The target is a GCN5-related N-acetyltransferase from Chloroflexus, possibly one domain of a longer protein. Enzymes of this family typically move an acetyl group from acetyl-CoA onto an amine. Every effect reported here rests on how a structure prediction model scores the interface, so structures and outcomes alike are computed, not measured.

Target sequence: MNDQPVCQDIPTTITTRDGRTLRVRSLAASDAVLLERMFYRLSPETIYRRFFIAAEHASPELVHKSAKRLAAINPRREAALVALADEQGSEEAIAVARFARLPHNPKVAEASILVRDDYQGTGVGRKLLALLLAEARAAGLERLIFLTHADNTPMIRLAMGLGLPFQGRHADGLYEIHVLLEPQSTTKFEFVRNE

The site on the target is a mixed surface. Its helices supply Y48, R50, F51, E56, H57, E61, L62, K65, S66, R69 and L70. A loop carrying F52, I53 and A54 adds greasy surface, strands contribute E78, R98, A100, E110, L174 and E176, and further loops bring P103, H104, D172 and G173. Oily patches therefore sit close to both acids and bases.

The binder is an 80-residue helical minibinder. Its helix 1 and helix 4 make most of the contacts, with helix 2 and the loops adding others. All substitutions below are in the binder.

Starting design: LEEFLELIIEAAVEARKVVSDLIEEYPTVEELEEEFKELLEEVREETGGDEKLYKGAEAIAKTLIRKYKELKEELEEEEQ

A model of the two together, with the target as the first chain:
């Protein structure tokens, strides 16, 4: 019933708090090289928070393979947005936000966001995530789940800043952040609390 | 080591997709646990017993096993 492609390929722009302009578009398979270059611009702390382990020492072969996999979006299940800056005549990836529908419940998706260190704290993450939420609503999603380290305060604050109903669940040193998208219902909804 | 890092990176992107794939590949939790035990032994041997890396890998393995059990229970309830 809801087998519509999740991707809406409409280019747009976002502006940082300090006035820098980024172009936003859907991630394409040909963008693997952008993701690879972005990885080498990330601090160890950002890598750890995004990938849960000290992956900054991953071999170039693994980074290349992983970038290709991450760029290979299945539009039936996934959407991914990339924010781009022009750096000396070359477009470079500044931030990526993505979701993928759960295999067993297509109204729920796992989501993530990654922002290059020199653009953190500039509002880019919040603005890119807002665009991803619009894609998620258009795709008929009812809930997003972010998996993060329990000490990832910036991600938790980002989720809280969306202004949507929000629930966290702790397990095994990881933290699941459940965000309910605004359903077209006037009924109060109830968070499931992990108590 | 490289194989396990690849799994962890995939799990960081789509944890529930990775778990769904594991359910298809490993019909029982016992088979999954045995595979992760072998991967963790490989990590210890290849890193010379780096305790911090091993403990991190062990934590992720435990998390994936727990999610495997949770998803398998959900799928069985849906069949009923």
């Amino acid at each position: 019933m809801n087998d519509q492609p999740v991707c809406q390929d409409i280019p747009t722009t976002i502006t940082t708090r300090d006035g820098r302009t980024l172009r936003v578009r859907s991630l394409a398979a040909s963008d693997a090289v952008l993701l690879e270059r972005m990885f080498y611009r990330l601090s160890p702390e950002t890598i750890y928070r995004r990938f849960f382990i000290a992956a900054e020492h991953a071999s170039p072969e693994l980074v290349h393979k992983s970038a290709k996999r991450l760029a290979a979006i299945n539009p039936r299940r996934e959407a991914a947005l990339v924010a781009l800056a022009d750096e000396q005549g070359s477009e470079e990836a500044i931030a990526v936000a993505r979701f993928a529908r759960l295999p067993h419940n297509p109204k729920v998706a796992e989501a993530s966001i990654l922002v290059r260190d020199d653009y953190q704290g500039t509002g880019v993450g919040r603005k890119l995530l807002a665009l991803l939420l619009a894609e998620a609503r258009a795709a008929g999603l009812e809930r997003l789940i972010f998996l993060t380290h329990a000490d990832n305060t910036p991600m938790i604050r980002l989720a809280m800043g969306l202004g949507l109903p929000f629930q966290g669940r702790h397990a095994d040193g990881l933290y699941e952040i459940h965000v309910l998208l605004e359903p077209q219902s006037t009924t109060k909804f109830e968070f499931v609390r992990n108590e | 080591l490289e194989e396990f890092l690849e799994l962890i990176i995939e799990a960081a992107v789509e944890a529930r997709k990775v778990v769904s794939d594991l359910i298809e590949e490993y019909p029982t939790v016992e088979e999954l646990e045995e595979e992760f035990k072998e991967l963790l032994e490989e990590v210890r041997e290849e890193t010379g017993g780096d305790e911090k890396l091993y403990k991190g890998a062990e934590a992720i393995a435990k998390t994936l096993i727990r999610k495997y059990k949770e998803l398998k229970e959900e799928l069985e309830e849906e069949e009923q």

Does E6L/E14R, made in the starting design, make the binder–target association less stable?

Prediction: no, association becomes far more stable, and both substitutions are carried forward. On helix 1, E6 pairs with the target's K65, whereas L6 lies against L62, K65, S66 and R69. In the loop after that helix, E14 sits near the target's E78, a like charge. R14 forms a salt bridge with E78 and hydrogen-bonds to the backbone of R69 and A72, though it also comes near R98. Swapping repulsion for attraction at position 14 probably helps, but the two substitutions are not separated, so neither can claim the gain.

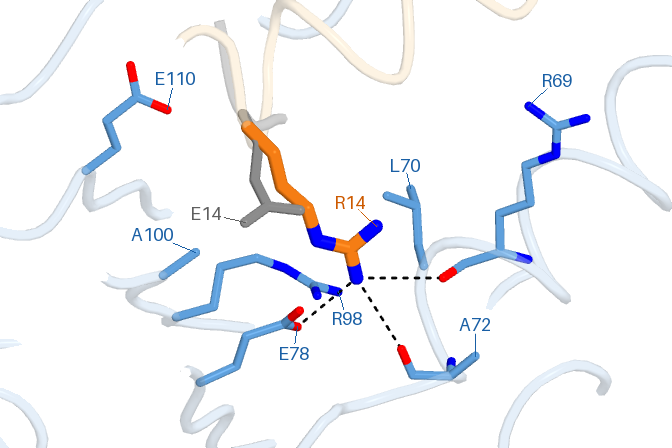
E14R in close-up, with the old side chain gray, the new one orange and the target's residues blue, among them E78, R98 and A100. These views use one predicted model apiece and draw its polar contacts as dashes; some don't hold up in repeat predictions, and the text doesn't count them.

I was wondering whether you might tell me if the D50A/L71P change makes the best design so far a weaker binder of the target.

Prediction: yes, a far weaker binder, so neither substitution is kept. D50, in the loop before helix 4, hydrogen-bonds to the target's H57 while sitting near the like-charged E56. L71, on helix 4, rests against H104. With both changed, the model no longer places either residue reliably. Proline tends to break helices, which may be the main trouble, but this design cannot separate it from the loss of D50.

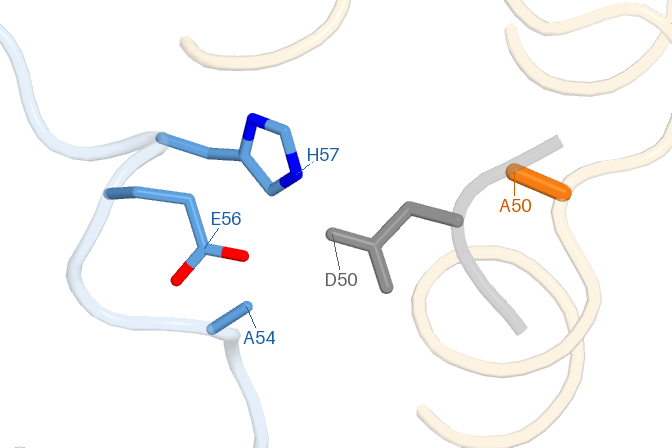
D50A in close-up, with the target's A54, E56 and H57.

Could you give me your best estimate of whether L75A strengthens, weakens or preserves binding to the target?

Prediction: weakens it, by this estimate, and L75 stays. Near the end of helix 4, L75 has only slight contact with the target's H104, and the smaller A75 has no steady contact at all. Elsewhere, D50 loses its hydrogen bond to H57, and the backbone of K52 loses its bond to Y48. Less greasy surface at position 75 may account for part of the drop, but such a small contact hardly explains all of it.

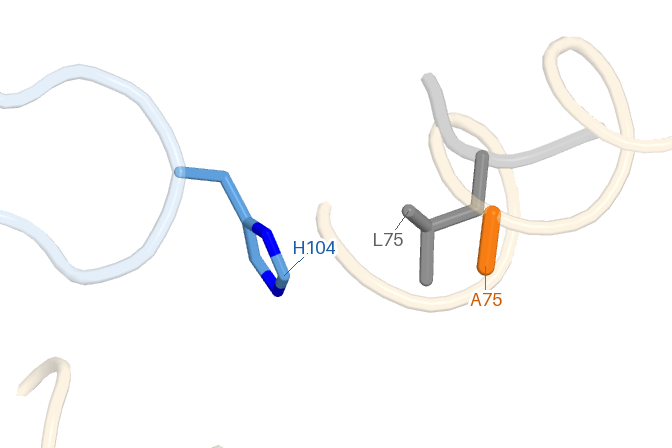
L75A in close-up, with the target's H104.

Does S20V/A57L make the association between the best design so far and its target less stable?

Prediction: yes, association becomes less stable, and neither substitution is kept. On helix 2, S20 sits against the target's P103, and V20 does the same. On helix 4, A57 lightly meets F52, and L57 lightly meets both F52 and I53. Nearby, the binder's L53 gains A54 and its I60 gains L174. On paper the contacts look slightly richer, so they do not explain the loss.

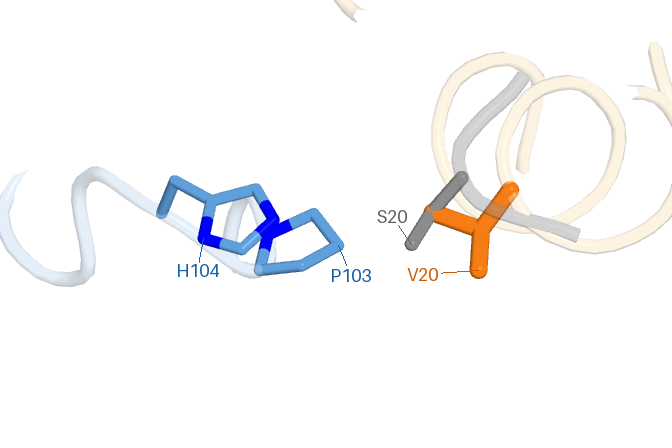
S20V in close-up, with the target's P103 and H104.

Might you tell me whether the L53I change makes the best design so far a weaker binder of the target?

Prediction: yes, a weaker binder, and L53 stays. At the start of helix 4, L53 lies against the target's I53 and H57. The isoleucine that replaces it touches only the target's A54. The binder's I9 also loses the target's I53, and T47 loses H57. Isoleucine is as greasy as leucine but branches closer to the backbone, so shape, more than oiliness, may be what fails here.

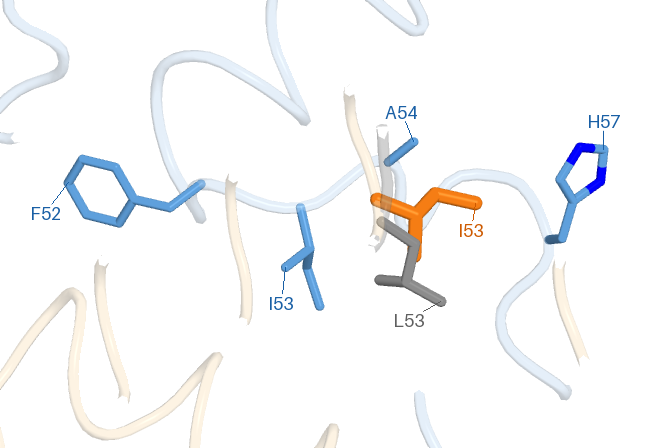
L53I in close-up, with the target's F52, I53, A54 and H57.

What is your best estimate for I8L/K62Q: does it strengthen, weaken or preserve binding of the best design so far?

Prediction: weakens it, by this estimate, and both substitutions are dropped. I8, on helix 1, has light contact with the target's F51, F52 and I53, and L8 has none that lasts. K62, on helix 4, lies along D172, and Q62 only grazes it. Glutamine lacks the positive charge that suits an acid such as D172, a possible reason for some of the loss. The pair leaves the two effects tangled.

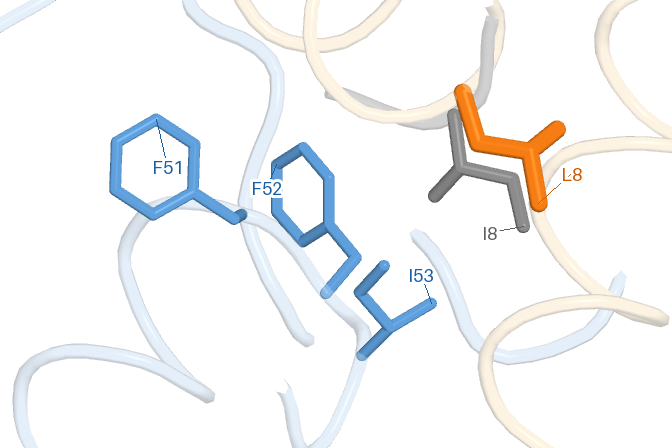
I8L in close-up, with the target's F51, F52 and I53.

Does G56F make the association less stable when placed in the best design so far?

Prediction: yes, association becomes far less stable, and G56 stays. On helix 4, the backbone of G56 hydrogen-bonds to the target's Y48. F56 gives up that bond and lies against Y48 and H149 instead. The binder's L6 loses K65, and L53 loses the target's I53. Phenylalanine is much larger than glycine, so it probably pushes neighbors out of place, and its new aromatic contacts do not make up for that.

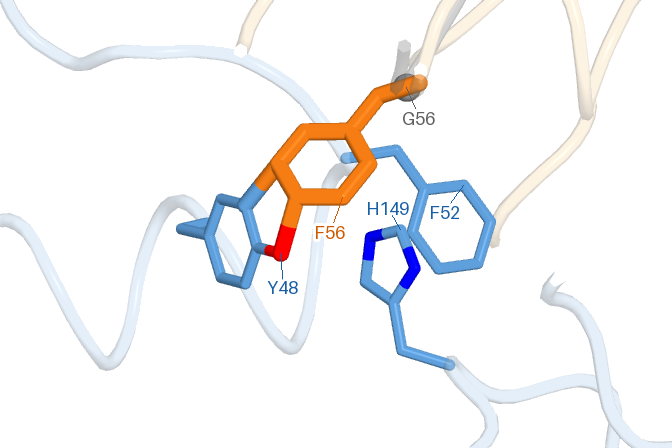
G56F in close-up, with the target's Y48, F52 and H149.

I was wondering whether you might tell me if I9L makes the best design so far a weaker binder of the target.

Prediction: yes, a weaker binder, and I9 stays. In the middle of helix 1, I9 touches the target's F51, I53, L62 and S66. L9 keeps the first three and loses S66. Farther off, T47 loses H57, and so does the hydrogen bond from D50. The two side chains are equally greasy, so a difference in shape is the likeliest cause, though only a tentative one.

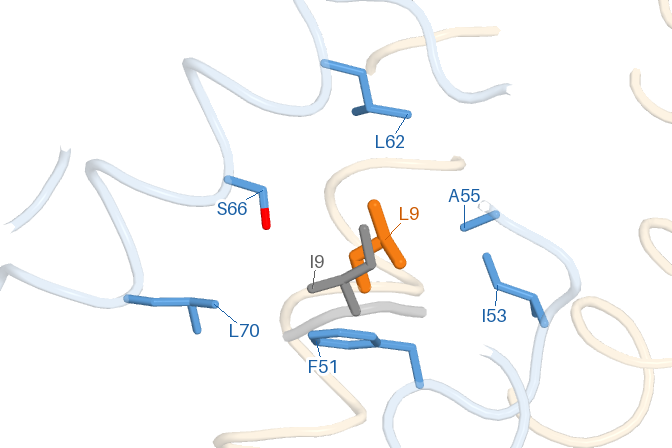
I9L in close-up, with the target's F51, I53, L62 and S66 among the residues drawn.

Could you give me your best estimate of whether L53Q strengthens, weakens or preserves binding of the best design so far?

Prediction: strengthens it, by a large margin in this estimate, and Q53 is carried forward. L53 touches the target's I53 and H57. Q53 keeps both, adds A54, and hydrogen-bonds to the backbone of F52 and A54. A few contacts go elsewhere, including V13 with R98. A polar side chain can satisfy exposed backbone in a way that neither leucine nor isoleucine can, which plausibly explains why glutamine comes out ahead of both.

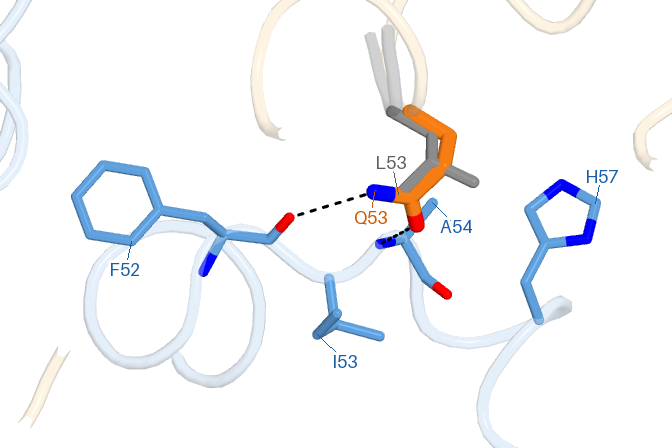
L53Q in close-up, with the target's F52, I53, A54 and H57.

Does R14N/K17Q make the association less stable, starting from the best design so far?

Prediction: no, stability is about the same, and neither substitution is adopted. R14 holds a salt bridge with the target's E78 but also sits near the like-charged R98. N14 only skims A100 and E110. On helix 2, K17 rests on P103, and Q17 has slight contact with R77 and P103. At the far end of helix 1, E2 gains contacts with E61 and L62. Losing an attraction and a repulsion together may roughly cancel out.

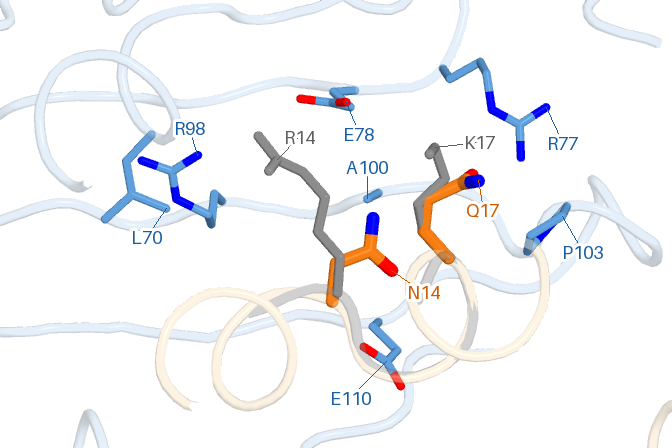
R14N and K17Q in close-up, with the target's E78, R98, A100 and P103 among the residues drawn.

Might you tell me whether K67R makes the best design so far a weaker binder of the target?

Prediction: yes, a far weaker binder, and K67 stays. On helix 4, K67 forms a salt bridge with the target's E176. R67 keeps it and adds another with E110, while V13 gains R98 and A59 gains L174. The positive charge is preserved and the contacts increase, so the contacts alone do not explain so large a loss.

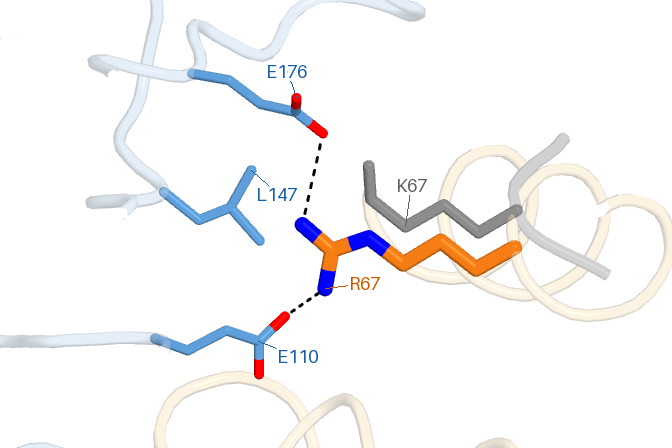
K67R in close-up, with the target's E110, L147 and E176.

What is your best estimate for R16H/K67R: does it strengthen, weaken or preserve binding of the best design so far?

Prediction: preserves it, by this estimate, and neither substitution is adopted. R16, at the start of helix 2, forms salt bridges with the target's E110 and E176. H16 keeps its backbone hydrogen bond to E110 and adds a side-chain one, but drops the salt bridges. R67 pairs with E176 alone. K67R by itself is predicted to be very costly, yet beside H16 it is not. Perhaps arginines at both 16 and 67 compete for the same two acids.

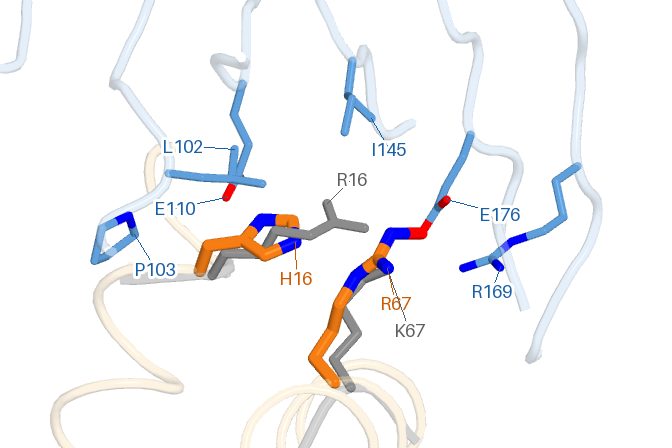
R16H and K67R in close-up, with the target's L102, E110 and E176 among the residues drawn.

Does K17Q, on its own, make the association of the best design so far less stable?

Prediction: no, stability is about the same, and K17 stays. Both K17 and Q17 rest on the target's P103, and the only other change is that A59 gains L174. Proline carries no charge, so the lysine's charge probably has little to do here.

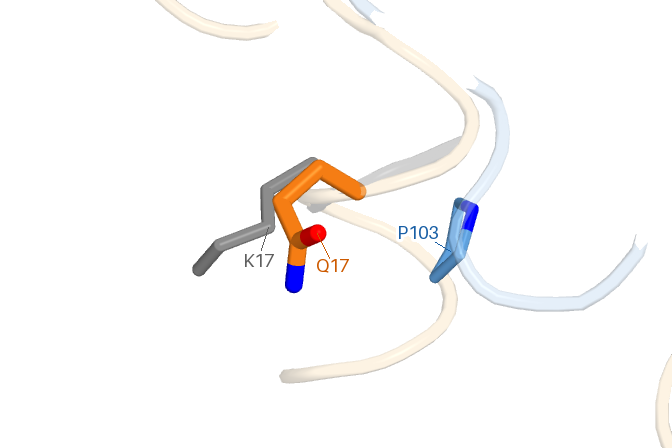
K17Q in close-up, with the target's P103.

I was wondering whether you might tell me if the R16H/A59M change makes the best design so far a weaker binder of the target.

Prediction: not weaker; stronger, in fact, and both substitutions are carried forward. H16 again trades salt bridges with E110 and E176 for a side-chain hydrogen bond to E110, keeping its backbone bond there. On helix 4, A59 has only faint contact with the target's D172 and L174, whereas M59 covers F52, H149, G173 and L174. Methionine's longer, greasy side chain probably helps fill this area, but A59M is never tried without R16H, so its share is unknown.

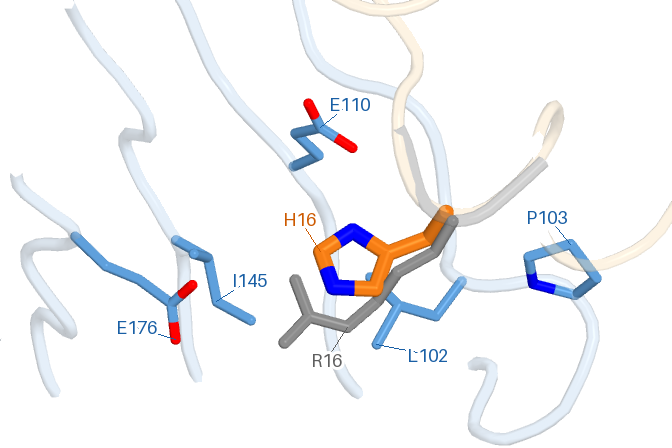
R16H in close-up, with the target's L102, P103, E110 and E176 among the residues drawn.

Could you give me your best estimate of whether I8V/D50G strengthens, weakens or preserves binding of the best design so far?

Prediction: preserves it, by this estimate, and neither substitution is adopted. V8 still touches the target's F52 and I53, as I8 does. G50 has no steady contact, so the hydrogen bond from D50 to H57 is gone, but so is the like charge near E56. Those two losses may offset each other.

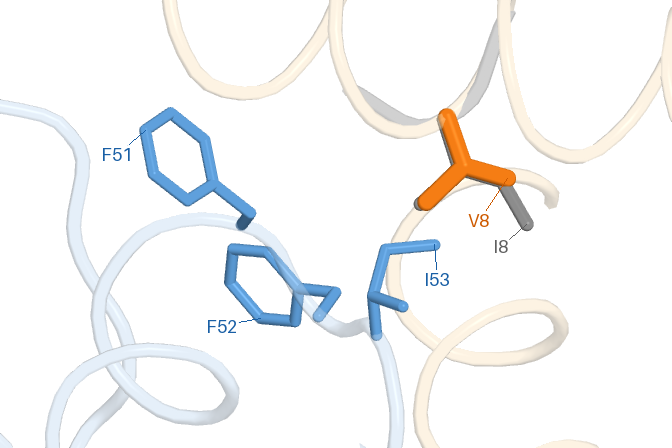
I8V in close-up, with the target's F51, F52 and I53.

The overall best is the design carrying E6L, E14R, R16H, L53Q and A59M, predicted to bind far better than the starting design.

Final design: LEEFLLLIIEAAVRAHKVVSDLIEEYPTVEELEEEFKELLEEVREETGGDEKQYKGAEMIAKTLIRKYKELKEELEEEEQ

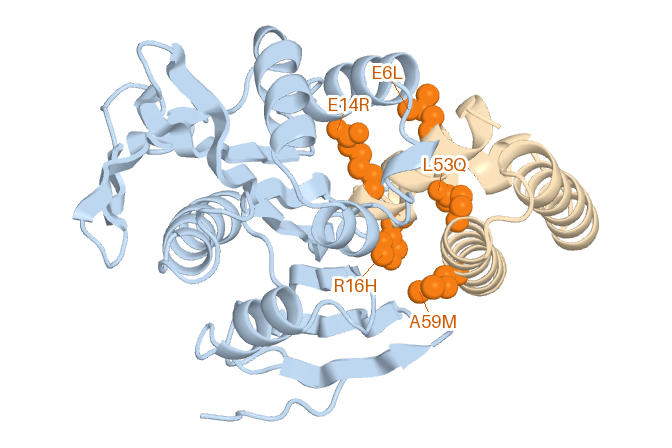
The whole final complex, with the target pale blue, the binder pale orange and the side chains that differ from the start shown as orange spheres.

What does this target want from a binder? The predictions favor a greasy helix 1 against F51, F52, I53 and L62. Position 9 prefers isoleucine to leucine, position 8 tolerates valine (tried alongside D50G), and leucine at position 6 belongs to a strongly favored pair. Position 53 carries much of the interface and wants a side chain that can hydrogen-bond to the loop backbone at F52 and A54: glutamine is favored over leucine, and leucine over isoleucine.

Near the target's acids, charge needs care. At position 14, glutamate faces E78 and is best avoided; arginine is in the best design, though asparagine does about as well when paired with K17Q. Lysine at 67 suits E176, and arginine there looks risky while position 16 is also arginine. Histidine at 16 appears in the best design, but its own effect is never isolated.

On helix 4, position 56 should stay glycine, and a long greasy residue at 59 looks promising, with the doubt that it arrives together with R16H. Leucine at 75 is worth keeping, and a proline at 71 is a poor bet, though it is tried only with D50A. Position 17 seems free to vary between lysine and glutamine. More contacts do not always mean a better prediction, as K67R and S20V/A57L both show.